# Shaping an antibody against nucleoside 2-deoxyribosyltransferase

The surface this antibody covers on nucleoside 2-deoxyribosyltransferase is built from two helical stretches and a neighboring loop. It is rich in glutamates, with hydrophobic side chains lying among them.

Target sequence: MKFYIAARFDKRDEVKELHKVLIETGHEIVGDWTGHQPIKPYDKNQDMAKEYSVDDINSAKDADVFIILSDEAGTGMYVELGAAIASNLLIGKPKIYAVGEHNSRSMFYFHPSVERFSSVEDVLSVI

Starting antibody Fv: VH: QVQLQESGPGLVKPSETLSLTCTVSGFTSRYPLNHWVRQAPGKGLEWLGVILNTIPLKYNTPFTSRLTISVDTSKNQFSLKLSSVTAADTAVYYCARLGVSEGTHWGQGTLVTVSS VL: EIVLTQSPDFQSVTPKEKVTITCRASQSVSKFLHWYQQKPDQSPKLLIKHANELQSGIPSRFSGSGSGTDFTLTINSLEAEDAATYYCQQGENGQYTFGQGTKLEIK

Computed backbone of the complex, before any changes:
Amino acid sequence: MKFYIAARFDKRDEVKELHKVLIETGHEIVGDWTGHQPIKPYDKNQDMAKEYSVDDINSAKDADVFIILSDEAGTGMYVELGAAIASNLLIGKPKIYAVGEHNSRSMFYFHPSVERFSSVEDVLSVI
Amino acid sequence: QVQLQESGPGLVKPSETLSLTCTVSGFTSRYPLNHWVRQAPGKGLEWLGVILNTIPLKYNTPFTSRLTISVDTSKNQFSLKLSSVTAADTAVYYCARLGVSEGTHWGQGTLVTVSS
Amino acid sequence: EIVLTQSPDFQSVTPKEKVTITCRASQSVSKFLHWYQQKPDQSPKLLIKHANELQSGIPSRFSGSGSGTDFTLTINSLEAEDAATYYCQQGENGQYTFGQGTKLEIK
Repeated sequence: MKFYIAARFDKRDEVKELHKVLIETGHEIVGDWTGHQPIKPYDKNQDMAKEYSVDDINSAKDADVFIILSDEAGTGMYVELGAAIASNLLIGKPKIYAVGEHNSRSMFYFHPSVERFSSVEDVLSVI
Repeated sequence: QVQLQESGPGLVKPSETLSLTCTVSGFTSRYPLNHWVRQAPGKGLEWLGVILNTIPLKYNTPFTSRLTISVDTSKNQFSLKLSSVTAADTAVYYCARLGVSEGTHWGQGTLVTVSS
Repeated sequence: EIVLTQSPDFQSVTPKEKVTITCRASQSVSKFLHWYQQKPDQSPKLLIKHANELQSGIPSRFSGSGSGTDFTLTINSLEAEDAATYYCQQGENGQYTFGQGTKLEIK
């Protein structure tokens, strides 16, 4: 299955470790953003911001499985969640999972297309 | 470097539970993927199951009713329990990390004999 | 479940000869097929990952090829220390399997 993992940029090292597990278990990663450069302030890095936002949105909507690592901060991952929800409504994929202790901070984590879990490990145990 | 060491009884009576522990040292990960593999005398390698961190992901189908893999994070240990053993469960048992990206790591193996 | 079938099960080989071992998967595993060497009374040792990537410290006489369902391990100019049992392995969707093994002996 093709996986996209949405998280804050400062969690990129944790996401790299998760990507290794997914690959080891025979899955693919779409939109590996963990290699992106930090590009704040965005108004001074417009070309990269354009490229990264196109790539990340396309990957989030085109995945088989979308996992968002909930956080008390971050904004871009919620836009990706919105893209995944819209794609699920239109074509029935990706399957959408919101994980972690902050997965109740938005009404969108309660959208009918989104399943909430305490950990990624729990998600992988039921897929 | 990661090191794995199996420990537990070398002799188990038929119908009882085989119980082994693997101690992991040298390196930890946020997402450790730990395996049990066995090898009956003169036979090939047989994968038993895998646990991601503290959550079992998969057990090999013939073992799903008898096998439990669990973790004690405070001791950096993960364990195998195989219930209702018979002579067919006599084997060398290995704990392993089979993630090839960082190289695989295997314990030395421990022989468990199931005999009256 | 993906079944891995190795061929041959056993081969007696003269030193310096070329040895070829095959592994056939019941379904495609892409390039995610790995080769292990196991000597008597030792743990398995990874030789080749991802079909053709030779591990550090493994002699260059070992090579791997293939993708999908058909894979080959080759030993160019066999040495006495290569007498061992060889296994292929895959882990698609977290369900791991090993081939049945190929035992090599020296004549």

HC and LC mark the antibody's heavy and light chains, each numbered sequentially rather than by an antibody scheme. All structures and binding outcomes here are computed, not measured. Each mutant is built on, and compared with, the best design so far, called the template.

## 1. HC L52->V

In the predictions, HC L52->V appears to compromise binding severely. The leucine, in CDR-H2, rests against target V21 and E121, while the valine mutant has no reliable binding pose. Valine is shorter and branches closer to the backbone, so it may not reach this patch.

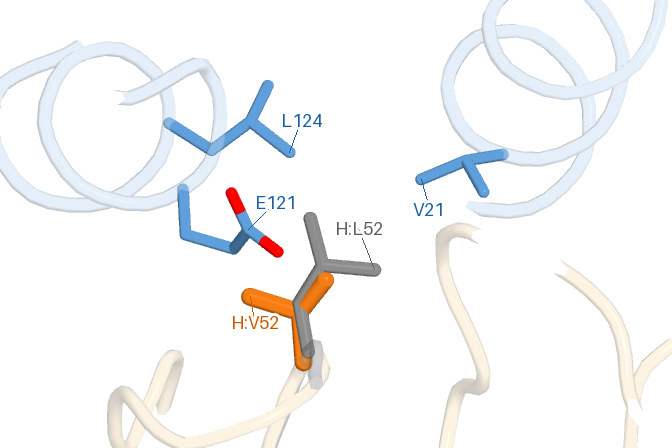
HC L52->V beside target V21, E121 and L124, with the old side chain gray, the new one orange and target residues blue. Here and below, any dashes link polar atoms that lie close in one sampled model; some don't hold up in repeat predictions, and the text doesn't count them.

## 2. HC N53->S + HC L57->I + LC G94->R

With these replacements, predicted affinity falls sharply. In the template, HC N53 hydrogen-bonds to target E121, HC L57 lies against target L124 and S125, and LC G94 pairs backbone to backbone with target T25. The mutant cannot be placed with confidence. A shortened polar group, a reshaped hydrophobe or crowding at the glycine site could each be responsible.

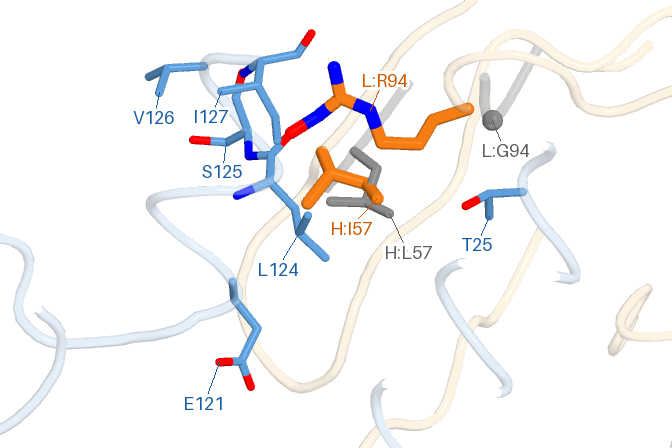
LC G94->R and HC L57->I with target T25, E121 and L124 through I127.

## 3. LC N93->S

Against the template, LC N93->S is computed to be negative for binding. Serine keeps the backbone hydrogen bond with target T25 but loses the bond to target H27, probably because it is too short. Elsewhere, HC R30 loses its salt bridge and packing with target E14.

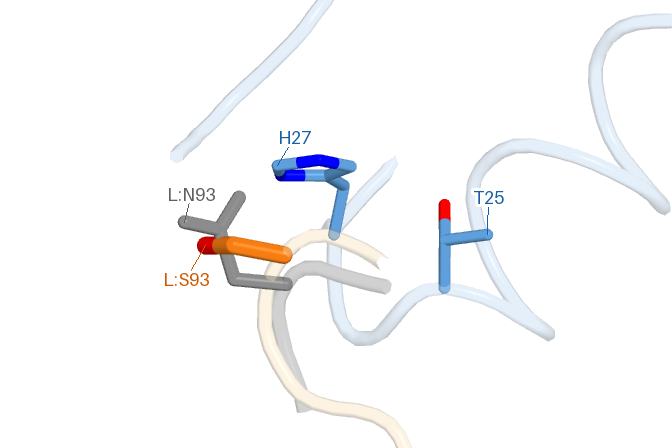
LC N93->S beside target T25 and H27.

## 4. HC Y31->N + HC L57->H + LC E92->H

As modelled, this combination appears to weaken binding greatly. HC Y31 normally spreads across target E14, E17, L18 and E121, hydrogen-bonding to E14. HC L57 covers target L124 and S125, whereas LC E92 only grazes target T25 and G26. No dependable pose emerges for the mutant. Losing the broad aromatic ring is a plausible cause, though the replacements cannot be separated here.

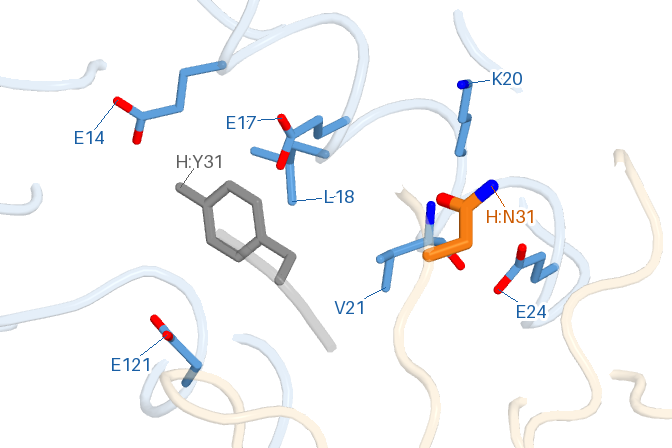
HC Y31->N laid onto the template's pose, near target residues including E14, E17, L18 and E121.

## 5. HC I55->Y

Once HC I55->Y is introduced, expected affinity drops steeply. Isoleucine sits against target E121, and with tyrosine the antibody's placement becomes uncertain. A large, rigid ring may not fit where a compact aliphatic side chain does.

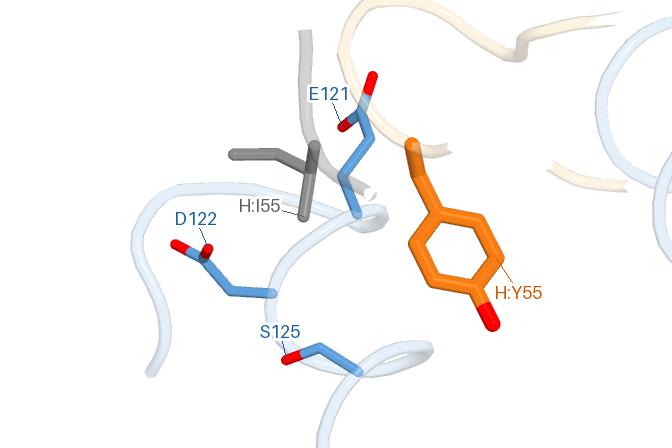
HC I55->Y beside target E121, D122 and S125.

## 6. HC R30->K

The computed outcome for HC R30->K is essentially flat. Lysine reproduces arginine's packing and salt bridge with target E14, and the backbone hydrogen bond to target E17 survives. Either long, positive side chain seems to serve. The template, still the starting design, keeps arginine.

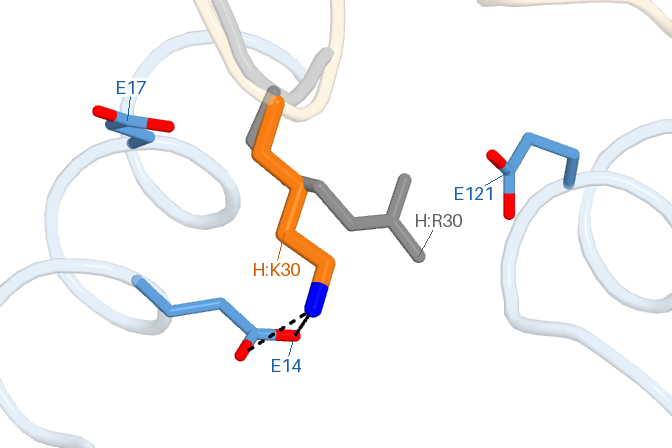
HC R30->K beside target E14, E17 and E121.

## 7. HC R30->A + HC N53->D + HC P56->L

In the modelling, this trio appears to damage binding badly, leaving no trustworthy pose. Alanine cannot form HC R30's salt bridge with target E14. Aspartate puts a negative charge where HC N53 hydrogen-bonds to target E121, inviting repulsion. HC P56 only brushes target S125, but proline may help shape its loop. Any of these changes could contribute.

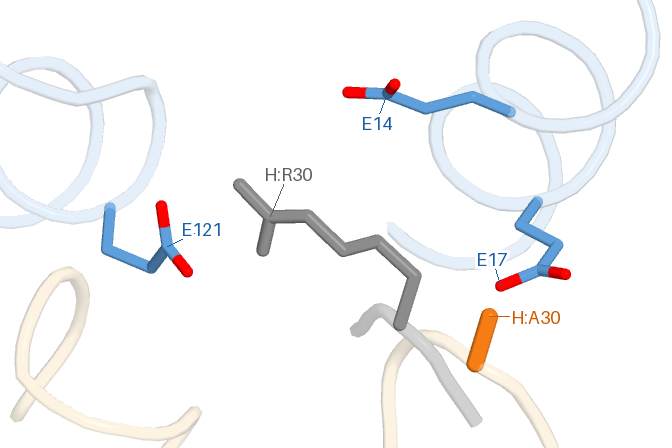
HC R30->A laid onto the template's pose, with target E14, E17 and E121.

## 8. LC G91->N

With LC G91->N in place, predicted affinity rises. The glycine, in CDR-L3, makes only glancing contact with target E24, T25 and G26, whereas asparagine hydrogen-bonds to the backbone of target E24.

New packing also appears between HC Y31 and target V21, HC L33 and target T25, and LC F32 and target H27, although LC N93 gives up its backbone bond with target T25. The added polar anchor may seat both chains more snugly. This mutant becomes the template.

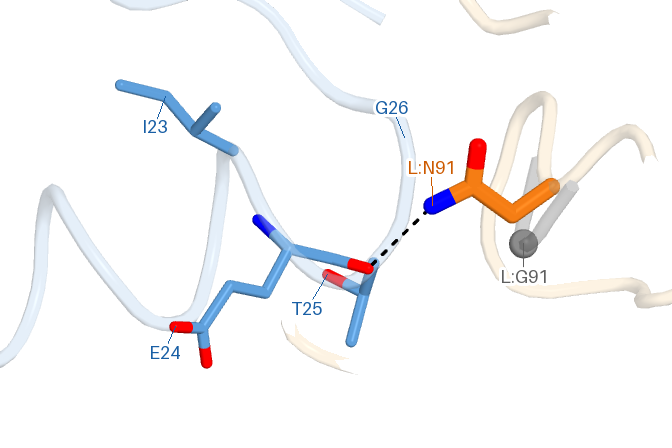
LC G91->N beside target I23, E24, T25 and G26.

## 9. HC Y31->L

Relative to the new template, HC Y31->L is computed to be strongly negative for binding. The tyrosine hydrogen-bonds to target E14 and lies across target E17, L18, V21 and E121. With leucine, there is no convincing pose. Hydrophobicity alone seems insufficient, since leucine offers neither the broad ring nor the hydroxyl.

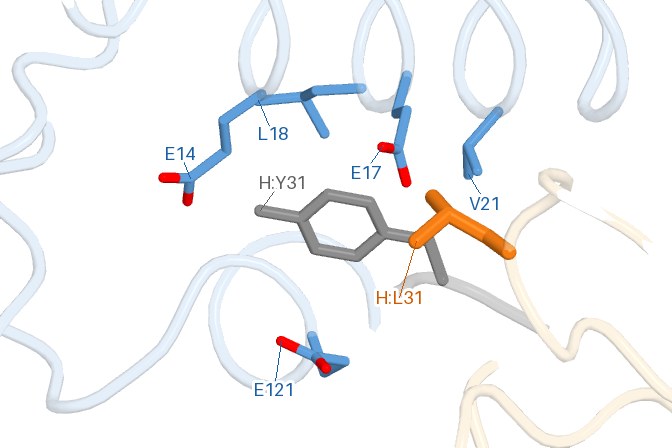
HC Y31->L laid onto the template's pose, with target E14, E17, L18, V21 and E121.

## 10. HC I55->H

According to the predictions, HC I55->H appears to impair binding heavily. Isoleucine's contact with target E121 gives way to a complex too uncertain to interpret. Histidine and tyrosine fare alike here, suggesting that flat, partly polar rings suit this spot poorly.

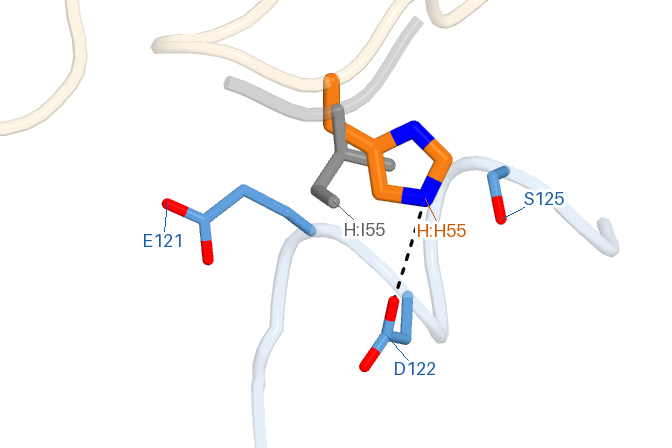
HC I55->H beside target E121, D122 and S125.

## 11. LC E92->K

With LC E92->K introduced, modelled affinity goes up. Lysine skims target T25 and G26 just as glutamate does, so its own contacts do not explain the gain. Elsewhere, HC S101 picks up a hydrogen bond to target E24. Swapping a negative charge for a positive one may also ease longer-range repulsion from this acidic surface. The lysine joins LC N91 in the template.

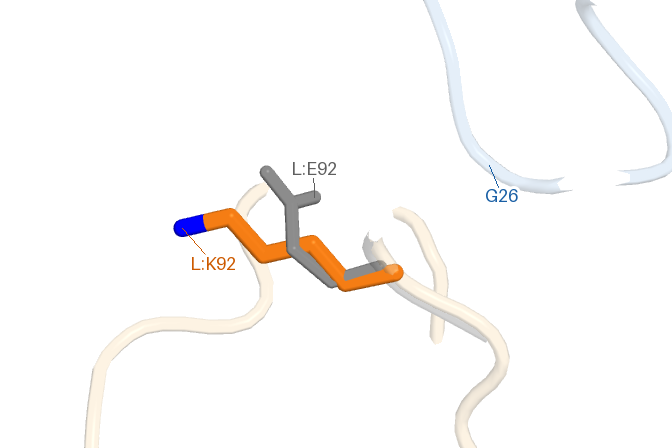
LC E92->K beside target G26.

## 12. HC L57->A + HC G99->D + LC Q55->E

Compared with the template, this set is computed to be very unfavorable for binding, and its pose is unresolved. Alanine removes most of the HC L57 side chain that meets target L124 and S125. HC G99 lightly touches target E24, so aspartate there could bring like charges together. LC Q55 has no consistent target contact. Lost packing and added negative charge are both reasonable suspects.

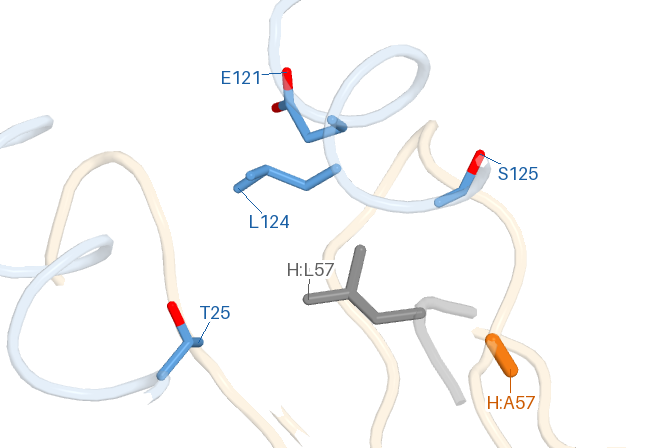
HC L57->A laid onto the template's pose, with target T25, E121, L124 and S125.

## 13. HC L52->Y + HC L57->Y + LC F32->N

As predicted, binding appears to suffer greatly from these replacements. HC Y52 keeps the leucine's contacts with target V21 and E121 and adds target L124. HC Y57 retains target L124, trades target S125 for T25, and hydrogen-bonds to target H27. LC F32's spread over target G26, H27 and E28 shrinks to asparagine touching G26 and bonding to its backbone.

Meanwhile, HC Y31 loses target V21 and E121, and HC S101 loses its bond to target E24. The bulkier rings may displace their neighbors, or the missing phenylalanine may matter more. New contacts do not necessarily repay what they cost elsewhere.

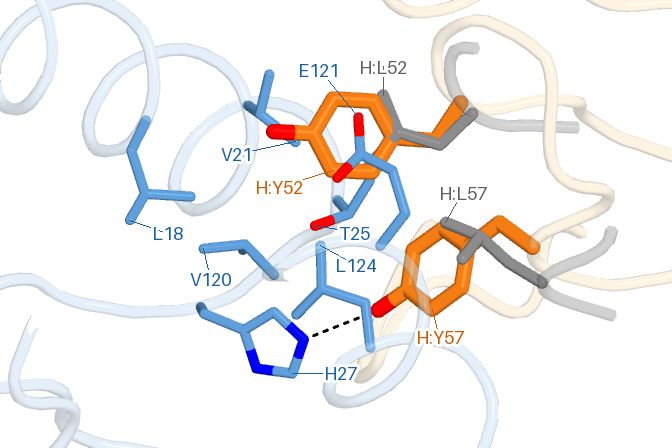
HC L52->Y + HC L57->Y among target residues including V21, T25, H27, E121 and L124.

## 14. HC N53->G

With HC N53->G, predicted affinity falls. Asparagine both leans on and hydrogen-bonds to target E121, while glycine makes no lasting contact. Losing the amide probably explains the decline, perhaps along with a floppier loop.

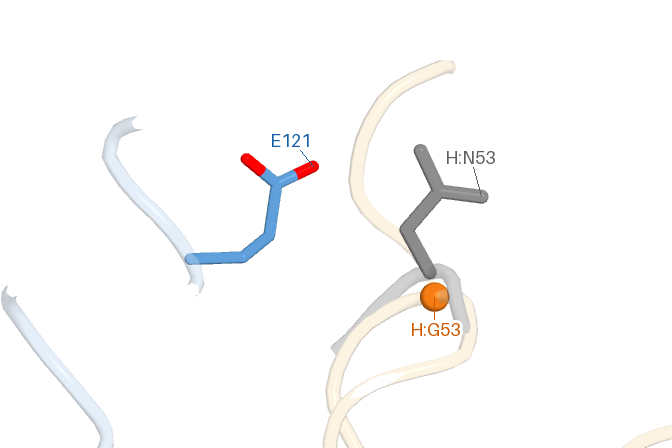
HC N53->G beside target E121.

## 15. LC N52->T

Set against the template, LC N52->T is computed to leave binding about the same. Neither side chain engages the target steadily from this CDR-L2 position, which likely explains the indifference. The template keeps asparagine.

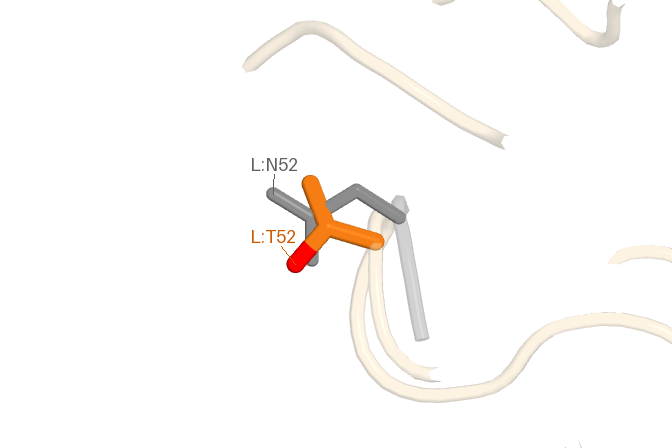
LC N52->T, with no target residue close enough to be drawn.

## 16. HC S29->G + HC I55->V + HC S101->D

In the predictions, this combination appears to boost binding. HC S29 has no stable target contact, and glycine there just brushes target E17. HC V55 preserves isoleucine's packing on target E121. HC D101 loses serine's hydrogen bond to target E24 and only grazes target I23, while HC E102 loses its salt bridge with target K20.

The contacts do not account for the gain, and no single replacement can take the credit. All three are carried forward.

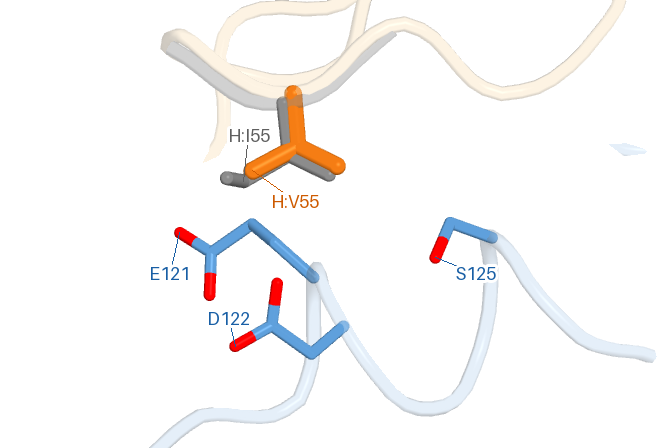
HC I55->V beside target E121, D122 and S125.

## What this target wants from a binder

Mutant 16 is the best design overall, with a confidently modelled interface and far better predicted binding than the start. It carries HC S29->G + HC I55->V + HC S101->D + LC G91->N + LC E92->K.

Final sequence: VH: QVQLQESGPGLVKPSETLSLTCTVSGFTGRYPLNHWVRQAPGKGLEWLGVILNTVPLKYNTPFTSRLTISVDTSKNQFSLKLSSVTAADTAVYYCARLGVDEGTHWGQGTLVTVSS VL: EIVLTQSPDFQSVTPKEKVTITCRASQSVSKFLHWYQQKPDQSPKLLIKHANELQSGIPSRFSGSGSGTDFTLTINSLEAEDAATYYCQQNKNGQYTFGQGTKLEIK

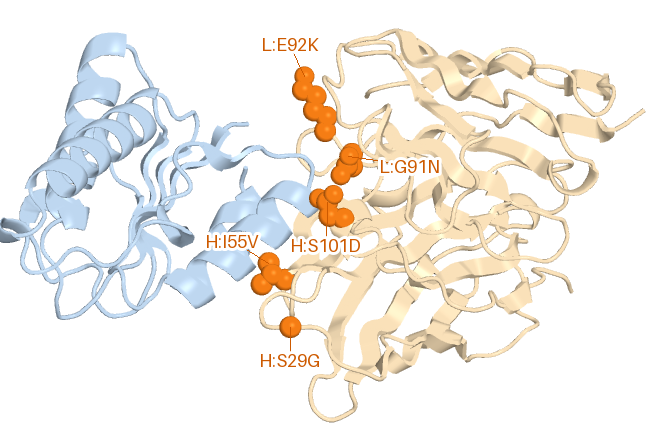
The whole final complex, with the target pale blue, the antibody pale orange and side chains that differ from the start as orange spheres.

Over the helices, the predictions favor a broad tyrosine at HC 31, spanning target E17, L18, V21 and E121, next to arginine or lysine at HC 30 to pair with target E14. Around target E121, they favor leucine at HC 52, a hydrogen-bonding asparagine at HC 53, and a compact valine or isoleucine at HC 55. Leucine at HC 57 covers target L124 and S125 and seems worth keeping, though it is only ever replaced alongside other residues.

From target E24 to E28, the favored design leans on hydrogen bonds to the target's backbone, made by LC N91, N93, G94 and Y96, with packing from HC L33 and LC F32. Asparagine is preferred to glycine at LC 91 and to serine at LC 93. Lysine is preferred to glutamate at LC 92, although the aspartate at HC 101 shows that an added acid can be tolerated.

The predictions argue against rings at HC 55, leucine in place of the HC 31 tyrosine, and shorter side chains at HC 52, HC 53 or LC 93. They favor preserving the close fit around target V21 and E121 while adjusting polar contacts and charge beside the target's loop.